The starting design is an antibody Fv set against a four-helix bundle protein from Bythopirellula goksoeyrii.

Target sequence: MFTFEKLDVWTKSIELTDVIYQVIENLPHDEMYGLSSHLYEAVVSIPTNIAVGCERVTNNDFAHFVSVAYGSLMKTISLLEVVRRRDLVSLTTFATVYALCEELARMLSDLSSSLEKRSKSIPPKISTPNTSLC

Starting Fv: VH: EVQLLESGGGLVQPGGSLRLSCAASGFTFSTSAMSWVRQAPGKGLEWVSAILSYGGSTYYADSVKGRFTISRDNSKNTLYLQMNSLRAEDTAVYYCARHKYVVIDALALWGRGTLVTVSS VL: QSVLTQPPSVSAAPGQKVTISCSGSSSNIGRYDVSWYQQLPGTAPKLLIYDNNKRPSGIPDRFSGSKSGTSATLGITGLQTGDEADYYCGTGGDNPFSYVFGGGTKLTVL

The predicted pose of the binder on its target:
């Protein structure tokens, strides 16, 4: 079991992709290279960037990938509004996806804040530790 | 061919526990969002709990939060409801149901129900 | 107490038309799609209408649904004695991770 598979934020992002795939499957075929393609790309980028960032050595590197995942979530929300305005998704499905996106945005924001605080902290053992402590 | 079959109902005392099972067949269970719905004798329908696809997020009506736990075993095509701290008002026929989509929406397929009686 | 209000009963003669109302609020019917369920005596519920006005396969077109604002309506034309049942509306609750039913309407075909 990889480290990223243990993150609630990664699991939540996978659940979002499942619902978005159902939305895409119900789009007219004439949307294949437009709206569908952009939705696939945006939503899949969320869990993939979390996974890649989770395996980075530094908190700054991880925070960068979390920021990219957050941007991809914003793209997903924007594309979903386009889908809704064209009456291509049910109200219940739209409301559910929107709520999942809001929860995921909070999780990514909290993770980003946590990583930023950690990246500014230098453990005493890594900097010039006191000779009496080793 | 497509069906849901509940089991595990029976008579239990207040404060007791009971586990309901729902065997699914004829459709892809693992990708289905599922719910439990109950109906007290002579009363209407009350949504109890839902679980999203792939053993995802779980949700509960306020009346059962903290006492009931929904779960699924996709390898056995089975939905479960663990009911703890049972009360007289939990007496009902319990239905297993499958949502139309992968969200908590229209309930497209229903089992025949299993009766739970909570009485001293 | 049901969040969604339905009349307790309705009745009409065979061949006639009835409508069954479901009144909610901006937080439920106003935000989510409405479904309708038929429960014949002694049986489990069955989906009649989903997404406000769509029929599952096998449901005849004499069953129809509509939604306006915070209210939904089930229409049944060409009433048959076999339509005598309880009818429930259903929709999302005050959030997308909950579900609520109306109190139910008993249809009597006289």
């Amino acid at each position: 079991m990889f480290t990223f598979e243990k993150l609630d934020v990664w699991t939540k992002s996978i659940e979002l992709t499942d619902v978005i795939y159902q939305v895409i499957e119900n789009l007219p075929h004439d949307e294949m290279y437009g709206l569908s393609s952009h939705l696939y790309e945006a939503v899949v980028s969320i869990p993939t960037n979390i996974a890649v960032g989770c395996e980075r050595v530094t908190n700054n590197d991880f925070a960068h990938f979390v920021s990219v995942a957050y941007g991809s979530l914003m793209k997903t929300i924007s594309l979903l509004e386009v889908v809704r305005r064209r009456d291509l998704v049910s109200l219940t499905t739209f409301a559910t996806v929107y709520a999942l996106c809001e929860e995921l945005a909070r999780m990514l924001s909290d993770l980003s804040s946590s990583l930023e605080k950690r990246s500014k902290s230098i453990p005493p053992k890594i900097s010039t530790p006191n000779t009496s402590l080793c | 061919e497509v069906q849901l079959l509940e089991s595990g109902g029976g008579l239990v005392q207040p404060g007791g526990s009971l586990r309901l099972s729902c065997a699914a067949s004829g459709f892809t269970f693992s990708t289905s969002a599922m719910s439990w719905v109950r109906q007290a004798p002579g009363k209407g329908l009350e949504w109890v709990s839902a679980i999203l696809s792939y053993g995802g997020s779980t949700y509960y009506a306020d009346s059962v939060k903290g006492r009931f736990t929904i779960s699924r075993d996709n390898s056995k095509n089975t939905l479960y409801l663990q009911m703890n701290s049972l009360r007289a008002e939990d007496t009902a026929v319990y239905y297993c149901a499958r949502h139309k989509y992968v969200v908590i929406d229209a309930l497209a397929l229903w089992g025949r129900g299993t009766l739970v009686t909570v009485s001293s | 107490q049901s969040v969604l209000t339905q009349p307790p009963s309705v009745s009409a003669a065979p061949g006639q038309k009835v409508t069954i109302s479901c009144s909610g609020s901006s937080s439920n019917i106003g935000r989510y799609d409405v479904s309708w369920y038929q429960q014949l005596p002694g049986t489990a519920p069955k989906l009649l209408i989903y997404d406000n006005n769509k029929r599952p396969s096998g449901i005849p077109d004499r069953f129809s649904g509509s939604k306006s604002g915070t209210s939904a309506t089930l229409g049944i034309t060409g009433l048959q004695t076999g339509d005598e049942a309880d009818y429930y509306c259903g929709t999302g609750g005050d959030n997308p991770f909950s579900y609520v039913f109306g109190g139910g309407t008993k249809l009597t075909v006289l």

Binder residues are labelled HC (heavy chain) or LC (light chain) and numbered sequentially along each chain, rather than by an antibody scheme. Every structure and binding outcome here is computed, not measured.

The Fv lies across two target helices. On one, HC Y54 rests against target D18, HC S57 hydrogen-bonds to target K12 and E15, and CDR-H3 covers target V19 and Q22. On the other, LC D33 hydrogen-bonds around target T92, while LC P96 and LC F97 lie along target A95 to L100. Each mutant is compared with the parent, the best design so far.

## Mutant 1: HC S57->F

The HC S57->F variant's predicted affinity for the target decreases. The CDR-H2 serine hydrogen-bonds to target K12 and E15, with a further backbone bond to E15. Phenylalanine touches both and reaches target L100 and E103, but makes none of those bonds. In this parent, the added surface apparently does not repay the loss.

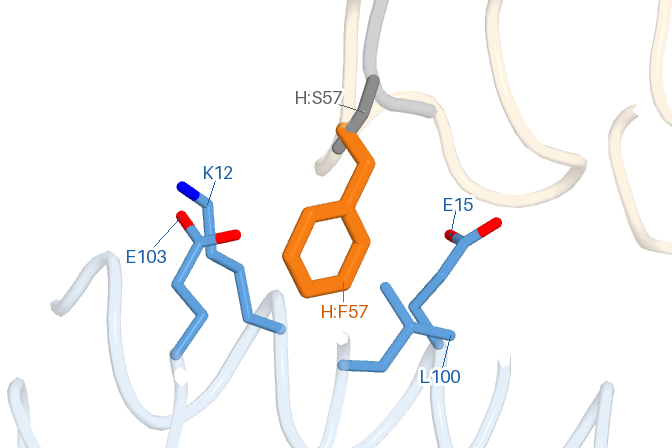
HC S57->F near target K12, E15, L100 and E103, with the old side chain gray, the new one orange and target residues blue. Here and below, any dashes link polar atoms that lie close in one sampled model; the discussion ignores those that don't recur across predictions.

## Mutant 2: HC Y54->L

After HC Y54->L, the binder is predicted to hold the target about as tightly as the parent does. Tyrosine leans on target D18, whereas leucine settles against target T11, I14 and E15. The backbones of HC L54, G55 and G56 gain hydrogen bonds to target E15. These extra contacts bring no clear benefit, so the parent stays.

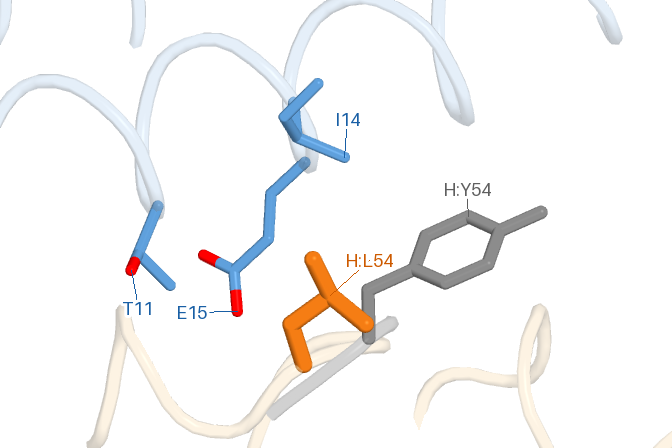
HC Y54->L near target T11, I14 and E15, with the old binder laid onto the new pose.

## Mutant 3: HC A33->F and HC Y101->F

Together, HC A33->F and HC Y101->F probably leave the binder binding more tightly, according to the prediction. In CDR-H1, alanine makes no steady contact, but phenylalanine reaches target V19, a natural hydrophobic partner. In CDR-H3, tyrosine lies against target Q22, while its replacement only grazes target Q22 and N26. HC Y54 also gains contact with target W10 and T11. Neither mutation can be credited alone, and both pass into the new parent.

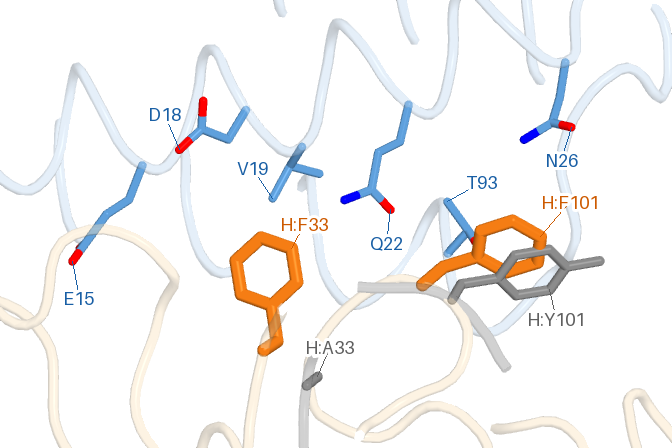
HC A33->F and HC Y101->F near target D18, V19, Q22 and N26.

## Mutant 4: HC Y59->F and LC D33->E

Predicted affinity falls for the variant carrying HC Y59->F and LC D33->E. In this parent, HC Y59 hydrogen-bonds to target K12 and E103; without its hydroxyl, the ring has no steady contact. The longer LC E33 keeps the bonds to target T92 and also reaches target S90 and L91. The missing hydroxyl is a plausible cause, though the pair cannot be separated.

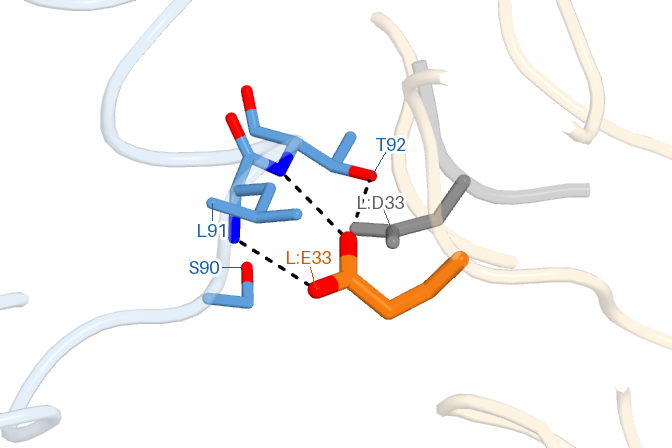
LC D33->E near target S90, L91 and T92.

## Mutant 5: HC T31->A and HC D105->I

With HC T31->A and HC D105->I, the binder is expected to hold on far more loosely than the parent. Alanine gives up the threonine's light contact with target D18 and Q22. In CDR-H3, aspartate sits against target T92 and hydrogen-bonds to target T93, while isoleucine cannot form that bond and only brushes T92. This polar spot may suit a hydrocarbon poorly, although either mutation could contribute.

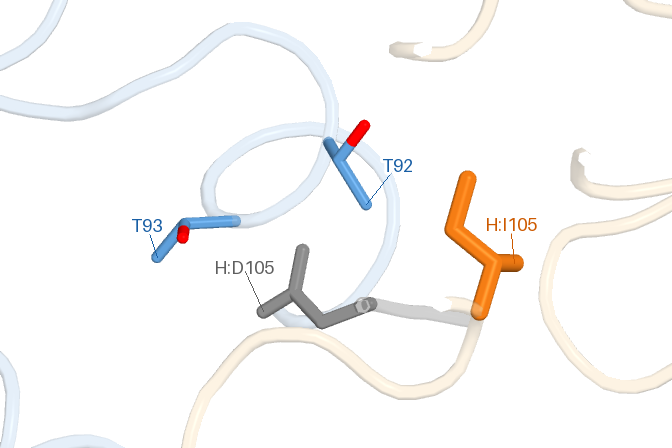
HC D105->I near target T92 and T93.

## Mutant 6: HC L52->D and HC G55->R

HC L52->D with HC G55->R likely weakens binding, as modelled. Leucine lies against target E15, so aspartate puts one negative charge beside another. Arginine touches target I14 but lacks the glycine's backbone bond to target E15. The pose shifts, and HC F33 leaves target V19. Charge repulsion and a disturbed loop could both be responsible.

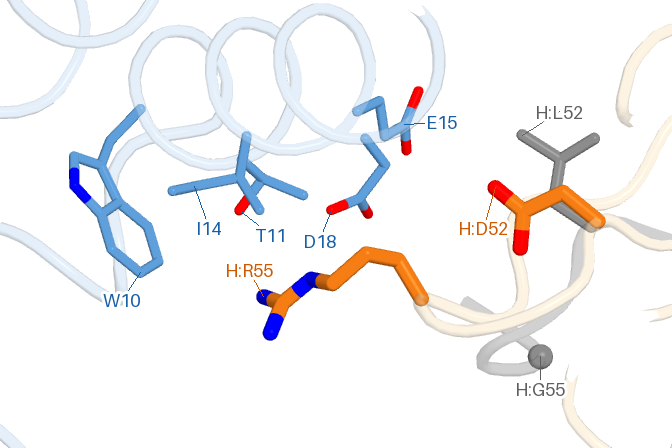
HC L52->D and HC G55->R near target I14 and E15, with the old binder laid onto the new pose.

## Mutant 7: HC G55->T

The HC G55->T variant's predicted affinity drops sharply. Its placement on the target is too uncertain for contacts to be read. In the parent, the glycine backbone hydrogen-bonds to target E15. Glycine permits backbone angles that other residues resist, so this turn may depend on it, which would also fit the arginine mutant.

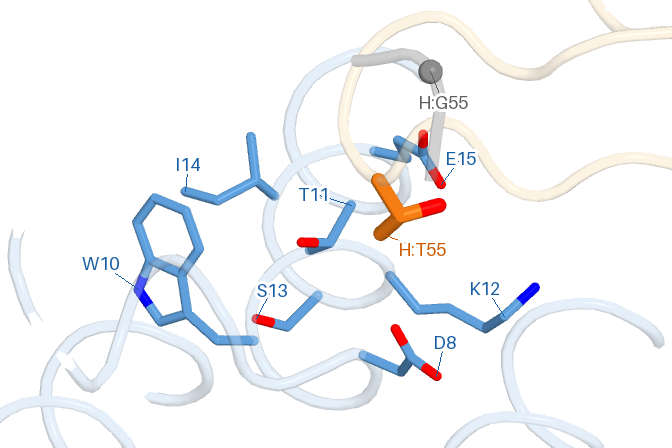
HC G55->T near target T11, I14 and E15, with the variant laid onto the parent's pose.

## Mutant 8: HC S53->R

After HC S53->R, the modelled grip on the target is much looser than the parent's. Serine hydrogen-bonds to target D18. Arginine might seem a good partner for that acid, but it lies against target Q22 instead. The pose shifts, parting HC F33 from target V19 and HC Y54 from target W10 and T11. The position seems to lack room for a long side chain.

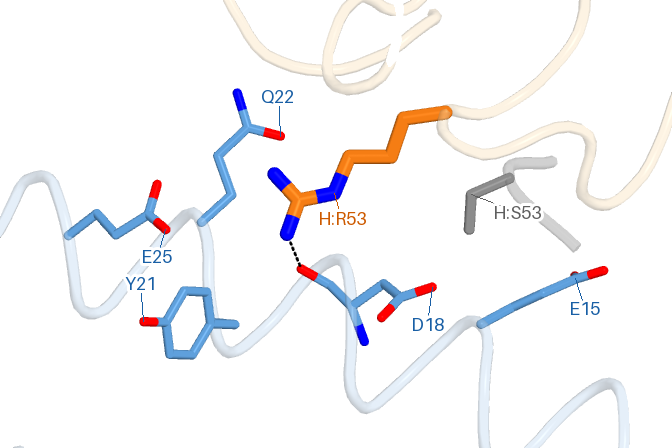
HC S53->R near target D18, Q22 and E25.

## Mutant 9: HC S57->P and LC D51->A

By prediction, HC S57->P and LC D51->A leave the binder binding far less tightly. No reliable pose emerges, so any explanation is tentative. In the parent, LC D51 only skims target S90, whereas HC S57 bonds to target K12 and E15. Proline has neither a hydroxyl nor a backbone NH to offer, making it the likelier suspect.

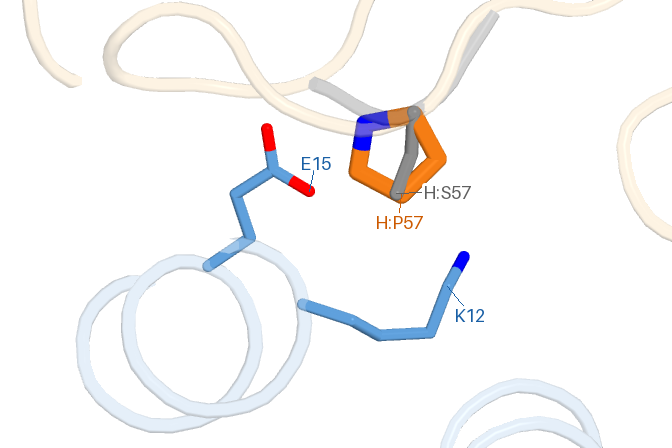
HC S57->P near target K12 and E15, with the variant laid onto the parent's pose.

## Mutant 10: HC F33->L and HC D105->N

The variant with HC F33->L and HC D105->N has lower predicted affinity. Leucine loses the phenylalanine's contact with target V19, perhaps for lack of reach. Asparagine, although similar in size to aspartate, loses the bond to target T93 and hardly meets target T92. Both substitutions look conservative, yet each removes a contact, and their shares of the decline are unknown.

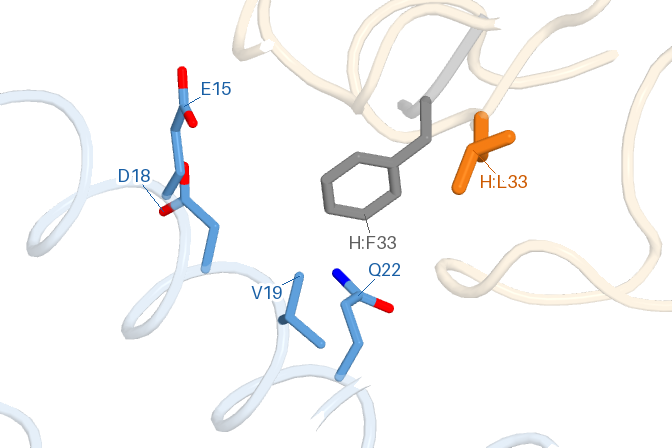
HC F33->L near target D18, V19 and Q22.

## Mutant 11: HC D105->P

After HC D105->P, the binder is expected to hold on more loosely than the parent. Proline still touches target T92 but cannot bond to target T93. Nearby, HC I104 loses target T92 and HC V102 loses target T96. All three replacements for this aspartate drop the T93 bond, suggesting that it helps seat CDR-H3 in this parent.

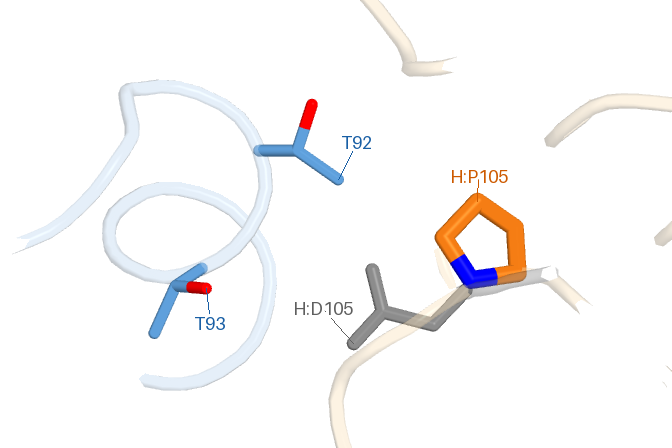
HC D105->P near target T92 and T93.

## Mutant 12: HC S53->K and HC S57->H

HC S53->K and HC S57->H probably leave binding much weaker, going by the model. Lysine trades the serine's bond to target D18 for contact with target Q22 and a salt bridge to target E25. Histidine bonds to target D18 instead of K12 and E15. As with HC R53, the pose shifts and HC F33 leaves target V19. The new salt bridge apparently cannot offset that displacement.

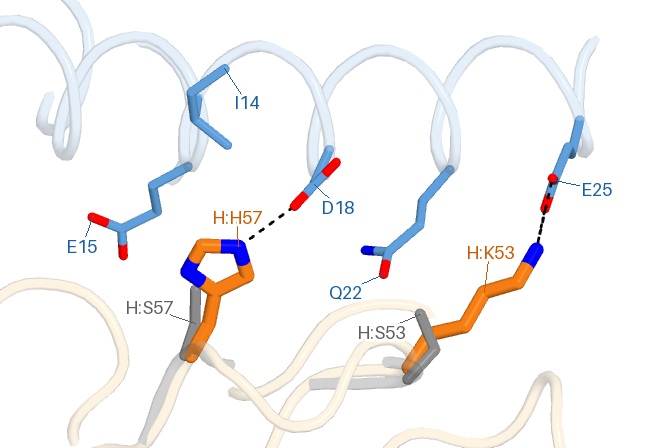
HC S53->K and HC S57->H near target E15, D18, Q22 and E25, with the old binder laid onto the new pose.

## Mutant 13: HC Y54->L

On the current parent, the HC Y54->L variant's predicted affinity increases. Leucine keeps the tyrosine's contacts with target T11, I14 and E15, including the backbone bond, and gives up target W10. HC F33 gains target D18, while HC S57 and HC Y59 lose their bonds to target K12.

The same mutation was neutral before HC F33 and HC F101 arrived. Perhaps the smaller side chain lets HC F33 settle closer, though the contacts alone do not explain the gain. This mutant becomes the parent.

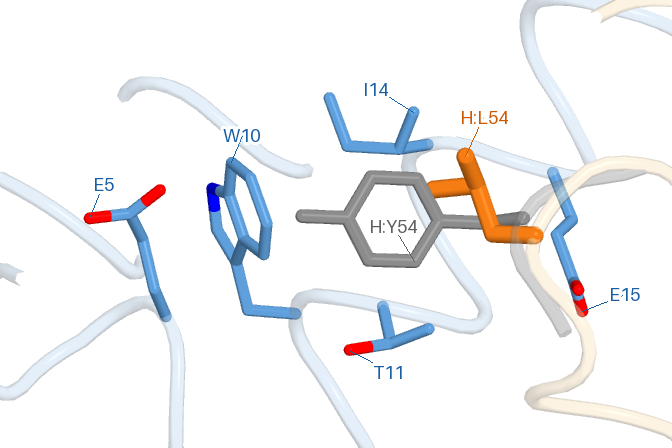
HC Y54->L near target W10, T11, I14 and E15.

## Mutant 14: HC S57->F

After HC S57->F, the binder is predicted to hold the target more tightly than the parent does. The ring spans both helices, touching target K12, E15, L100 and E103; even the charged residues offer it hydrocarbon stems to lie against. The serine's side-chain bond to target E15 goes, but the backbone bond survives, and HC S53 adds another.

In the first mutant, this swap also cost that backbone bond and a bond to target K12. Here the K12 bond is already gone, so similar packing seems to come at a lower price. HC F57 is carried forward.

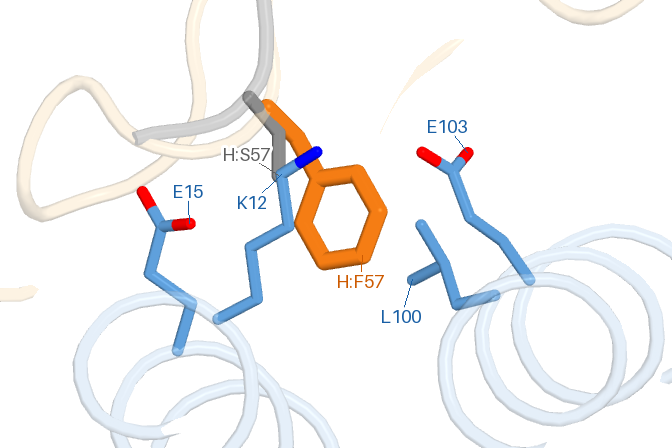
HC S57->F near target K12, E15, L100 and E103.

## Mutant 15: HC F33->W and HC Y59->K

The prediction is that HC F33->W and HC Y59->K leave the binder binding far less tightly. Tryptophan keeps target V19 but exchanges target D18 for T96. Lysine finds no steady partner, where tyrosine lightly touches target L100 and E103. HC T31 and HC S53 also lose packing against target D18. The larger ring may pry this region apart, but its effect is not isolated.

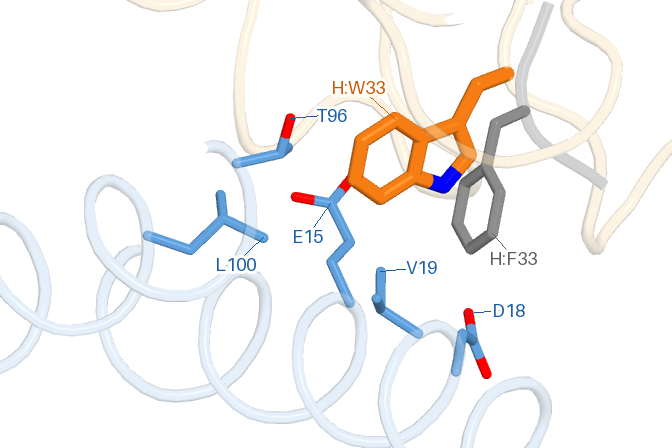
HC F33->W near target D18, V19 and T96.

## Mutant 16: HC L54->Y and HC V102->P

Predicted affinity falls steeply with HC L54->Y and HC V102->P. Tyrosine retains target I14 and E15 but loses target T11. Proline keeps the valine's contact with target V19 while swapping target T96 for Q22, so it no longer links the helices. HC T31, F33 and S53 all lose packing against target D18. Restoring tyrosine undoes an earlier gain, and proline may add to the cost by constraining CDR-H3.

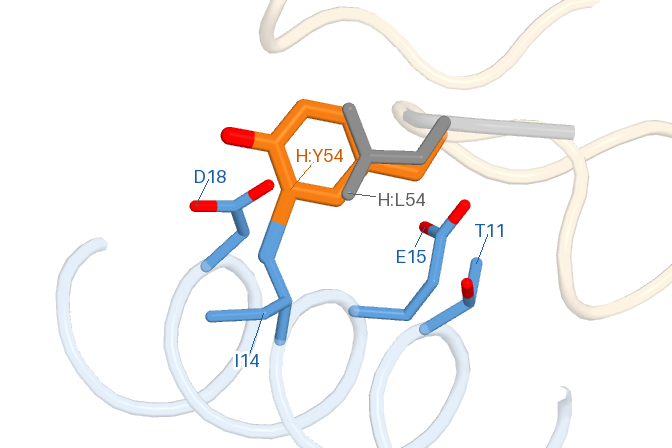
HC L54->Y near target T11, I14, E15 and D18.

## Mutant 17: HC L52->I

After HC L52->I, the binder's computed hold is far looser than the parent's. Leucine touches target E15 and L100, whereas isoleucine reaches only E15. HC S53 loses its backbone bond to target E15, and HC T31 and HC F33 lose target D18. The two side chains are isomers, so shape is the likely cause: branching next to the backbone may distort CDR-H2.

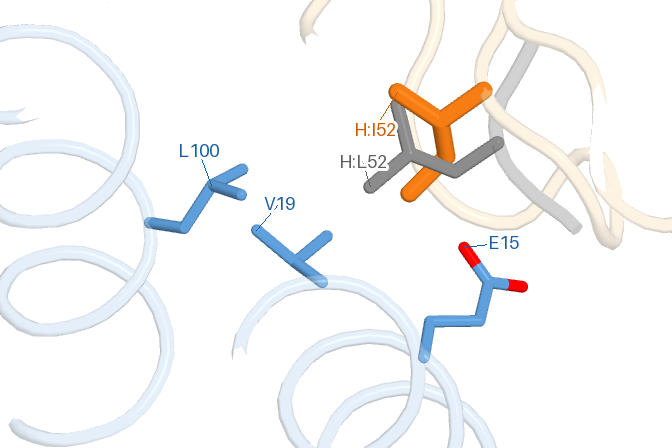
HC L52->I near target E15, V19 and L100.

## The resulting design

The best design is mutant 14, which carries HC A33->F, HC Y54->L, HC S57->F and HC Y101->F with an unchanged light chain. It is predicted to bind far more tightly than the start, with a confidently modelled interface.

Final Fv: VH: EVQLLESGGGLVQPGGSLRLSCAASGFTFSTSFMSWVRQAPGKGLEWVSAILSLGGFTYYADSVKGRFTISRDNSKNTLYLQMNSLRAEDTAVYYCARHKFVVIDALALWGRGTLVTVSS VL: QSVLTQPPSVSAAPGQKVTISCSGSSSNIGRYDVSWYQQLPGTAPKLLIYDNNKRPSGIPDRFSGSKSGTSATLGITGLQTGDEADYYCGTGGDNPFSYVFGGGTKLTVL

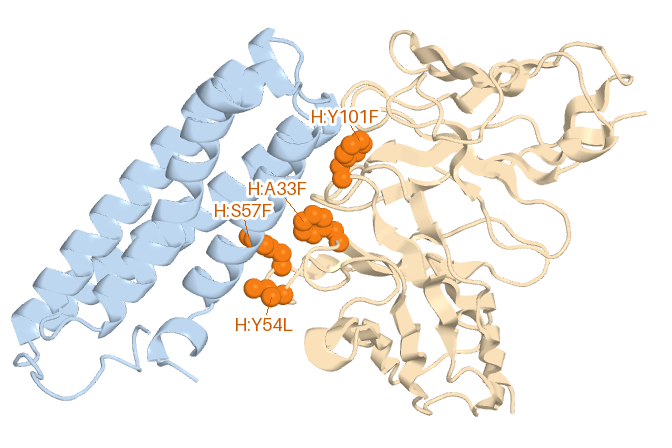
The whole final complex, with the target pale blue, the binder pale orange and side chains that differ from the start as orange spheres.

## What the target wants

The predictions favor a CDR-H2 loop that surrounds target E15 with backbone hydrogen bonds, here from HC residues 53 to 57. That arrangement goes with glycine at HC 55 and a small serine at HC 53, which also bonds to target D18.

Around this polar core, they favor hydrophobic side chains of specific shapes: HC F33 over target D18 and V19, HC L54 beside target T11 and I14, and HC L52 and HC F57 reaching target L100. The benefits of HC L54 and HC F57 appear only once other mutations are in place. HC V102 links target V19 and T96, HC F101 meets target N26, and LC D33 supplies hydrogen bonds at target T92. Aspartate remains the preferred residue at HC 105, although it has no steady contact in the final model.

The predictions disfavor long basic side chains at HC 53, isoleucine at HC 52, threonine at HC 55 and proline at HC 105. Less certainly, since they were tried only in pairs, they argue against an acid beside target E15, proline at HC 57 or HC 102, and replacing HC F33 with either a smaller or a larger side chain.